Mutating a minibinder against a Domibacillus DinB-like protein

The target is a DinB-like domain-containing protein from Domibacillus.

Target sequence: MESIKQFLFSRSFTVDTLQNVPVEKWDEQPSGCPNSIRWNAGHIYFSTEALLNMADESYKVERPEWGVLFATGTRPSEWTGDVTEAAAILQALKQQGARIEAHFAGKLTAAASIPLNIRGHEMENAEAILQFVTWHEGSHAGMIKTISNVLK

Starting binder sequence: SLYERLLRMFEEAEAQAKDNPGSRKQLREMRRLLREFQRLEAADDDGSPETEAAKARILFLFFRSRARTLAALANDDDDDDDDDFDFDFF

Predicted structure:
């Protein structure tokens, strides 16, 4: 219960931060920054889908094709062709928050479908992975906020 | 095309992981998924719901195997005083 509340708080902060950035600045990259606000927003969405499917395989991944733009190791400098619109990313992030709350209510102590181990940090139940998702989002939301402040 | 983009992403992961034995299973899986995706694109004349669902599942599995490949590279580095570890990975 508390882990879902913390996740929803983190998501609301992400959405509020994004809504305060003019869309024309979503692709601007400050000197030395290898990514953009658009990339970070899409990356939060895509990574959250993938990680929570590992927490519970009945959580079905939506928009898997977004991985071409937003998966780990991608970067805006390599994008060719159309990119996901800011409004679509914002809408997806809002819908994702509600879907996660509904899906995981009462299920957090269940064993992970695919336990994770990242540099010795073991995550063996759904709650551990949701907490990792929350931490991961906060890291990228902080980057969004920093980029936004630099571009002012 | 989407297939060409996935192929490039596979080739990049393969190049980074070619000397990492912990990545071999996931690289083989990525290659298998890429071939199956190509077959579905070549055969898909009408975009049926069943074909689109199969493509979506393949894309999901491809990116999951890719993430595991990249994580294995991070876990295989026993020289832990390396300050170049890039958490942008997540």
């Amino acid at each position: 219960m508390e882990s879902i509340k913390q996740f929803l708080f983190s998501r609301s902060f992400t959405v509020d931060t994004l809504q305060n950035v003019p869309v024309e600045k979503w692709d601007e990259q400050p000197s030395g920054c290898p990514n953009s606000i658009r990339w970070n927003a899409g990356h939060i969405y895509f990574s959250t889908e993938a990680l929570l499917n590992m927490a519970d395989e009945s959580y079905k991944v939506e928009r898997p094709e977004w991985g071409v733009l937003f998966a780990t190791g991608t970067r805006p400098s390599e994008w060719t062709g159309d990119v996901t619109e800011a409004a679509a990313i914002l809408q997806a992030l809002k819908q994702q928050g509600a879907r996660i709350e509904a899906h995981f209510a009462g299920k957090l102590t269940a064993a992970a479908s695919i336990p994770l181990n990242i540099r010795g940090h073991e995550m063996e139940n759904a709650e551990a992975i949701l907490q990792f998702v929350t931490w991961h989002e906060g890291s990228h939301a902080g980057m969004i906020k920093t980029i936004s402040n630099v571009l002012k | 095309s989407l297939y060409e983009r996935l192929l490039r992403m596979f080739e990049e992961a393969e190049a980074q992981a070619k000397d990492n034995p912990g990545s071999r299973k996931q690289l083989r899986e990525m290659r298998r998924l890429l071939r199956e995706f190509q077959r579905l694109e070549a055969a898909d004349d009408d975009g049926s719901p069943e074909t689109e669902a199969a493509k979506a599942r393949i894309l999901f599995l491809f990116f999951r195997s890719r993430a595991r490949t990249l994580a294995a590279l991070a876990n295989d580095d026993d020289d832990d005083d390396d300050d170049d570890f890039d958490f942008d990975f997540f």

Every structure here, and every verdict on whether binding rises, falls or holds, is computed rather than measured.

1. With R to K at position 64 and R to E at position 66, predicted binding drops sharply. On the binder's third helix, K64 still lies against target M54 and I114, but trades a salt bridge with E57 for a hydrogen bond to N53. E66 loses arginine's hydrogen bond to the target's T72 backbone. Either mutation could be responsible, and the starting design remains the current lead.

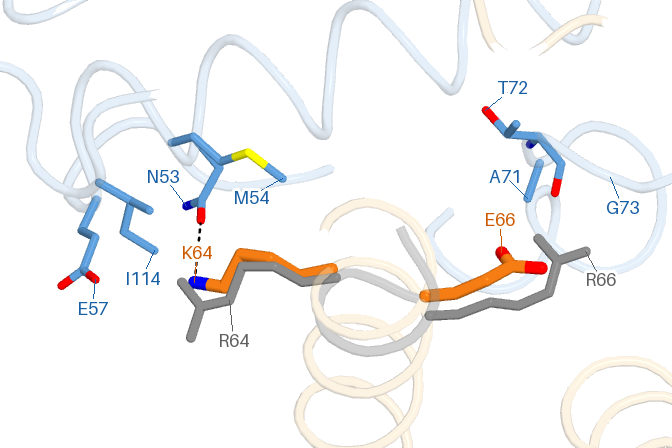
R to K at 64 and R to E at 66 near target N53, E57 and T72, with old side chains gray, new ones orange and target residues blue. Only one of the repeated predictions is pictured each time, with dashes for its possible hydrogen bonds; a bond that most other predictions lack is treated as absent in the text.

2. What R to K at position 66 does to predicted binding, relative to the current lead, is greatly reduce it. Lysine keeps the charge, yet loses the T72 bond and only grazes target G73, while the binder shifts. I infer that arginine's reach and hydrogen-bonding geometry matter here.

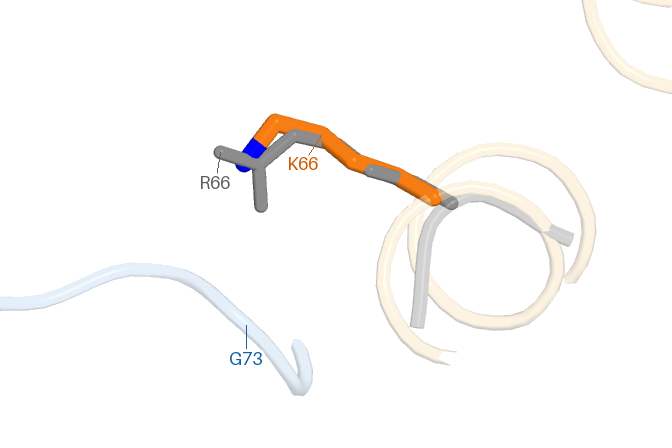
R to K at 66 near target G73, with the old binder laid onto the new pose.

3. Introducing R to P at position 66 and R to E at position 68 lowers predicted affinity steeply. No reliable bound arrangement emerges. Binder R68 only brushed target I114, so I suspect the proline, which removes the T72-bonding side chain and tends to break helices.

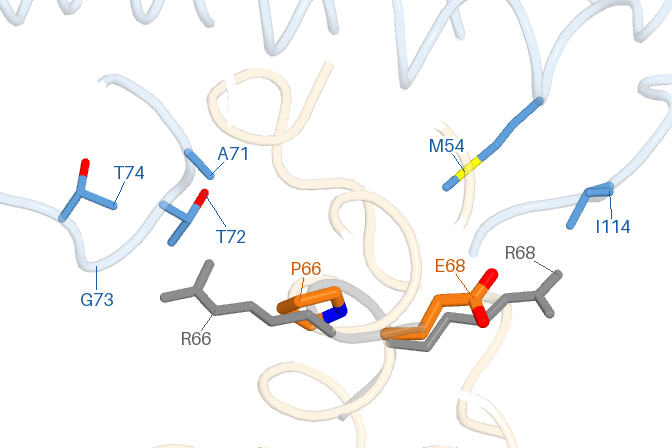
R to P at 66 and R to E at 68 near target T72 and I114, laid onto the earlier pose.

4. For F to V at position 85, the prediction is a gain in affinity. In the binder's tail, valine rests against target R119 as phenylalanine did, and binder F89 gains contact with target I118. Perhaps the smaller side chain lets the tail settle better. This variant becomes the current lead.

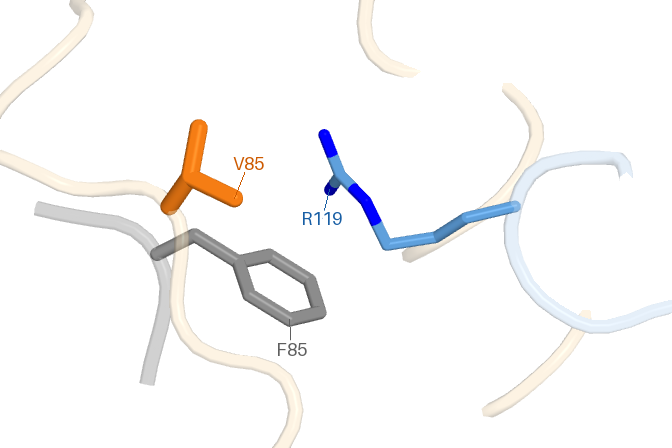
F to V at 85 beside target R119.

5. With F to D at position 89 and F to L at position 90, predicted binding falls a long way. Binder F89 covered target I118 and F132, whereas aspartate merely skims T72. L90 leaves target W39 for F132 and W135. Lost hydrophobic contact at 89 may be costly in this design, but the mutations aren't separated. We keep the current lead.

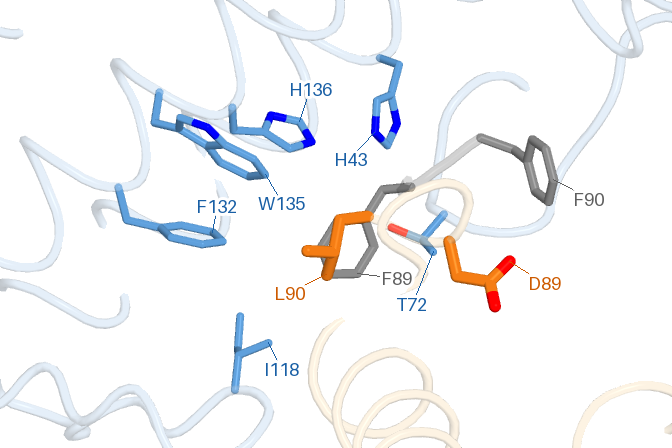
F to D at 89 and F to L at 90 near target I118, F132 and W135, with the old binder laid onto the new pose.

6. What F to W at position 63 and R to F at position 64 do to modelled binding is weaken it severely. The variant finds no dependable placement. Binder F63 nestled among target F46, G67, V68 and A71, where tryptophan may be too large, though position 64 could also be responsible.

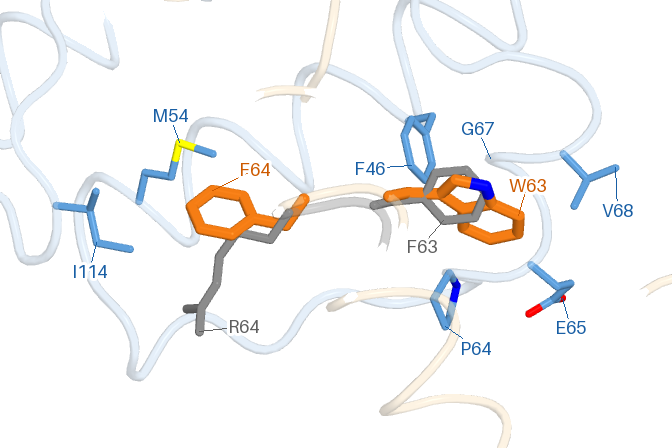
F to W at 63 and R to F at 64 near target F46, V68 and I114, laid onto the earlier pose.

7. Introducing L to T at position 59 keeps predicted affinity about level. This smaller residue on the third helix holds target P64 but releases E65, while binder R64 gains contact with target N53 and M54. The position seems tolerant, and the current lead stands.

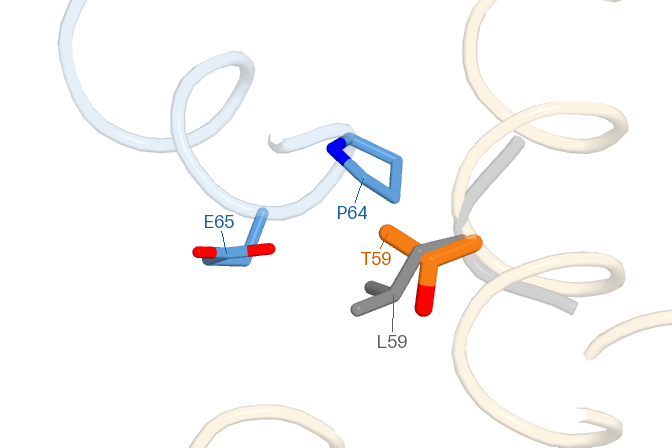
L to T at 59 beside target P64 and E65.

8. For M to L at position 9, R to H at position 64 and F to K at position 89, the prediction is a large loss in affinity. The bound arrangement is uncertain. A charge replaces the ring that lay against target I118 and F132, which might hurt, but we can't apportion the loss.

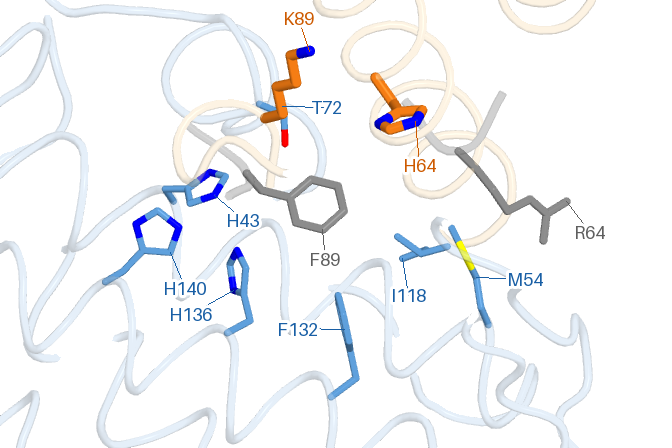
F to K at 89 and R to H at 64 near target M54, I118 and F132.

9. With A to Q at position 74, predicted binding goes down sharply. This alanine on the third helix just reached target R119, and glutamine makes no lasting contact. The contacts don't explain so large an effect, and we stay with alanine.

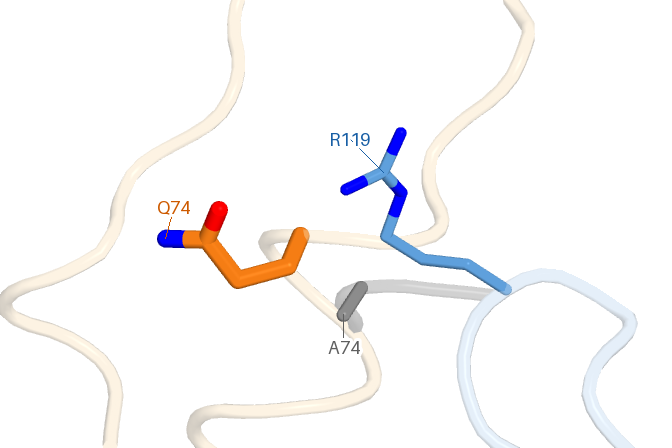
A to Q at 74 near target R119.

10. What R to Q at position 5 and M to L at position 9 do to predicted binding is improve it. On the binder's first helix, Q5 keeps target V68 but gives up hydrogen bonds to T80. L9 sits against target T74, which methionine only brushed, and binder R8 gains a salt bridge with target E78. The helix may be better seated, and both mutations enter the current lead.

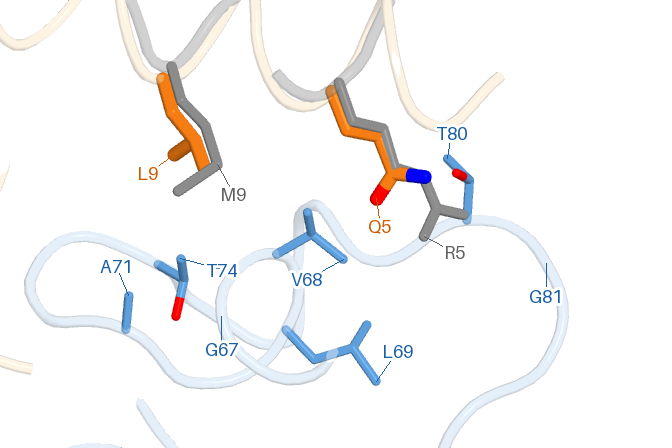
R to Q at 5 and M to L at 9 near target V68, T74 and T80.

11. Introducing F to A at position 60, A to I at position 71 and F to L at position 90 raises predicted affinity. Binder A60 keeps target V61 but lets go of N53. I71 reaches target I118, where alanine had no steady partner. L90 lies against target F132 and W135, its backbone bonding to H136 and H140 as well as H43. Better hydrophobic coverage is a plausible reason, though no mutation is isolated. All three join the current lead.

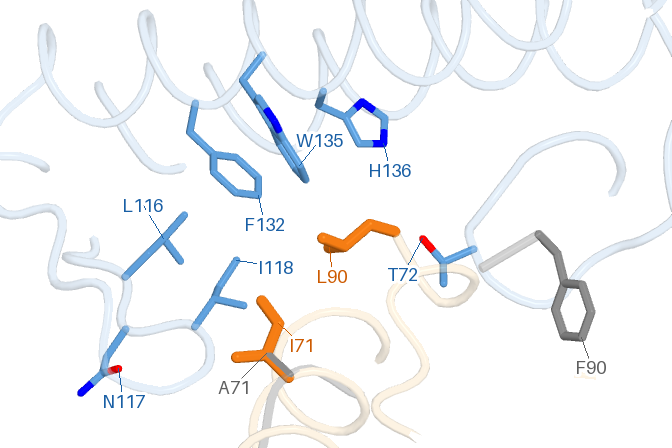
A to I at 71 and F to L at 90 near target I118, F132 and W135, with the old binder laid onto the new pose.

12. For F to D at position 89, the prediction is essentially no change in affinity. The backbone hydrogen bond to target T72 survives, although binder L90 slips off F132 and W135. Unlike in variant 5, the ring being replaced wasn't covering target I118 and F132, which may explain the tolerance. The current lead keeps F89.

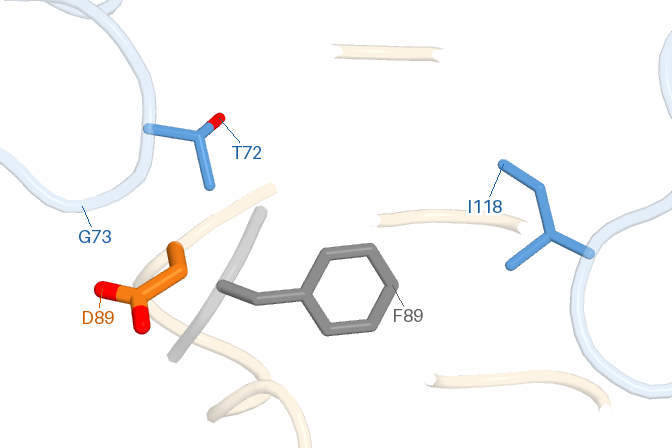
F to D at 89 near target T72, G73 and I118.

13. With L to V at position 59, R to Q at position 64 and N to D at position 75, predicted binding stays about the same. V59 keeps target P64, Q64 keeps only M54, and D75 loses asparagine's hydrogen bonds to the N117 and R119 backbone. The binder shifts, and new contacts with target K60, V61 and E65 may compensate. None of these mutations is retained.

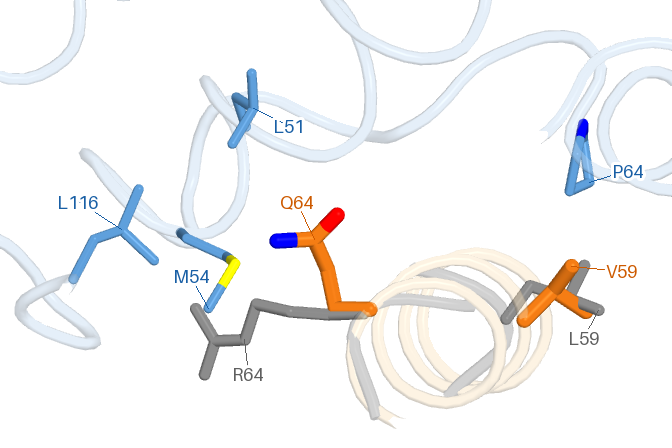
R to Q at 64 and L to V at 59 near target M54 and P64, with the old binder laid onto the new pose.

14. What Q to K at position 5, R to F at position 8 and L to F at position 59 do to predicted binding is essentially nothing. K5 bonds to the target's T80 backbone, F8 leans on E78, and F59 extends to V68. But binder L2 and L6 lose V68, so gains and losses may cancel. The current lead is unchanged.

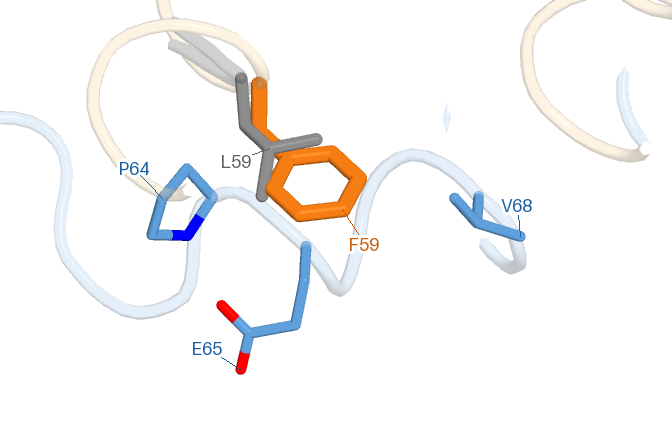
L to F at 59 beside target P64, E65 and V68.

15. Introducing D to E at position 77 roughly preserves predicted affinity. At the far end of the third helix, the longer acid forms a salt bridge with target R119, where aspartate had no steady contact. Binder V85 loses that same arginine, perhaps offsetting the gain, and we keep D77.

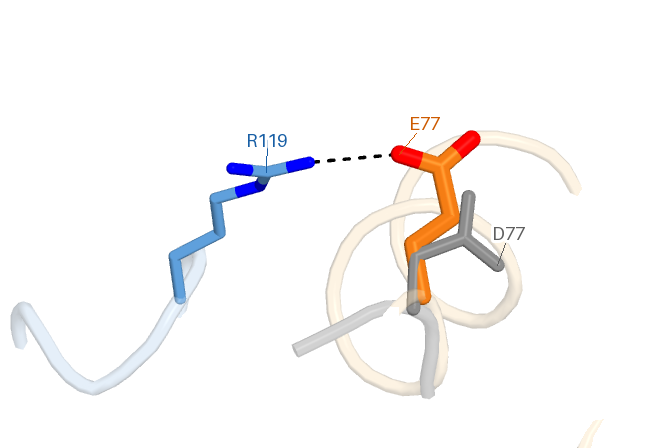
D to E at 77 beside target R119.

16. For A to L at position 67, the prediction is no real change in affinity. Alanine had no steady partner, and leucine only grazes target L51, M54 and T72. The added bulk on the third helix seems to be accommodated without fitting snugly, and the current lead stands.

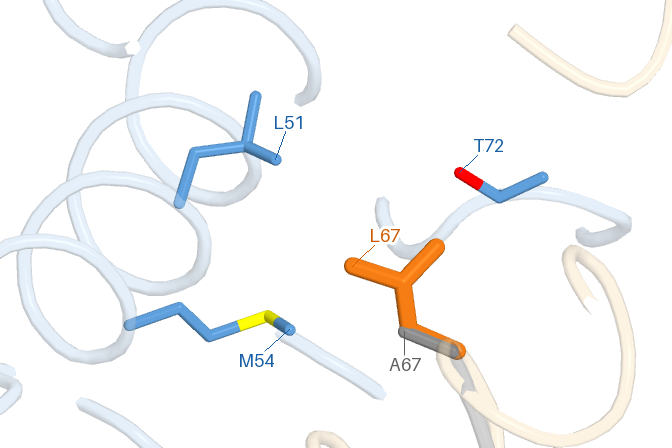
A to L at 67 near target L51, M54 and T72.

17. With E to D at position 12 and F to Y at position 63, predicted binding goes down. D12 withdraws from the like-charged target E78, which should be harmless. Y63 keeps target F46, G67 and A71, but swaps its packing against V68 for a hydrogen bond to that backbone. I suspect the hydroxyl suits this nonpolar site poorly, though it isn't tested alone. Neither mutation is kept.

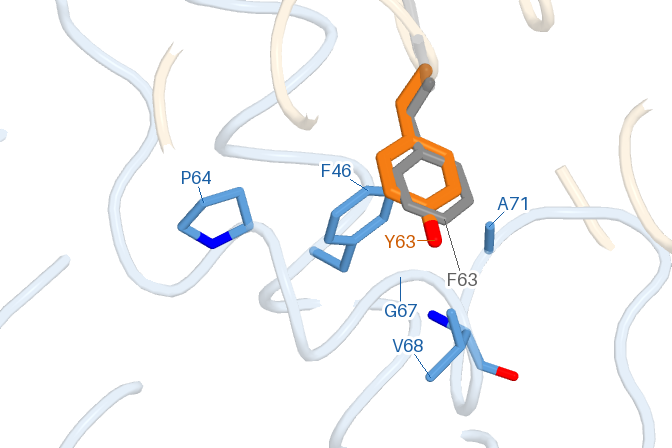
F to Y at 63 among target F46, G67, V68 and A71.

The best design overall is variant 11, carrying Q5, L9, A60, I71, V85 and L90. It is predicted to bind far better than the starting design, with a confidently modelled interface.

Final binder sequence: SLYEQLLRLFEEAEAQAKDNPGSRKQLREMRRLLREFQRLEAADDDGSPETEAAKARILALFFRSRARTLIALANDDDDDDDDDVDFDFL

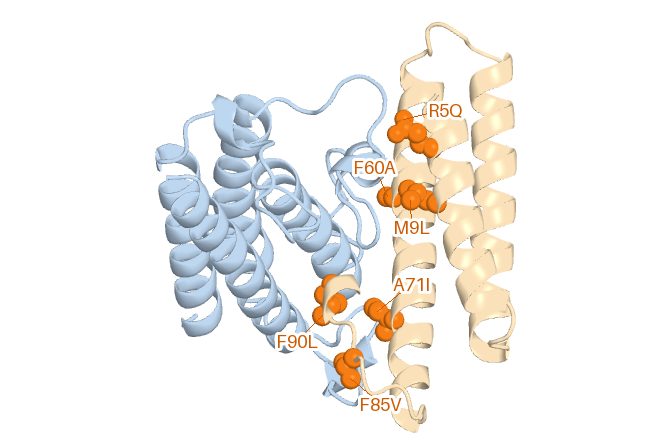
The final complex, with the target pale blue, the binder pale orange and side chains that differ from the start as orange spheres.

So what does this target want? The predictions favor arginine at binder position 66, bonding to the target's T72 backbone, and phenylalanine at 63, against target F46, G67, V68 and A71. They favor alanine over glutamine at 74, and valine over phenylalanine at 85, beside target R119. They also favor, as parts of combined mutations, aliphatic residues at 9 for target T74, at 71 for I118, and at 90 for F132 and W135, with the tail's backbone meeting H43, H136 and H140.

Binder position 59 is permissive. R64 and N75 supply polar contacts, but can be replaced in at least one combination. The predictions argue against replacing R66, even with lysine, and less conclusively against a larger or more polar ring at 63, or a charge at 89 while that residue covers hydrophobic surface. An extra salt bridge or a grazing contact need not improve predicted binding.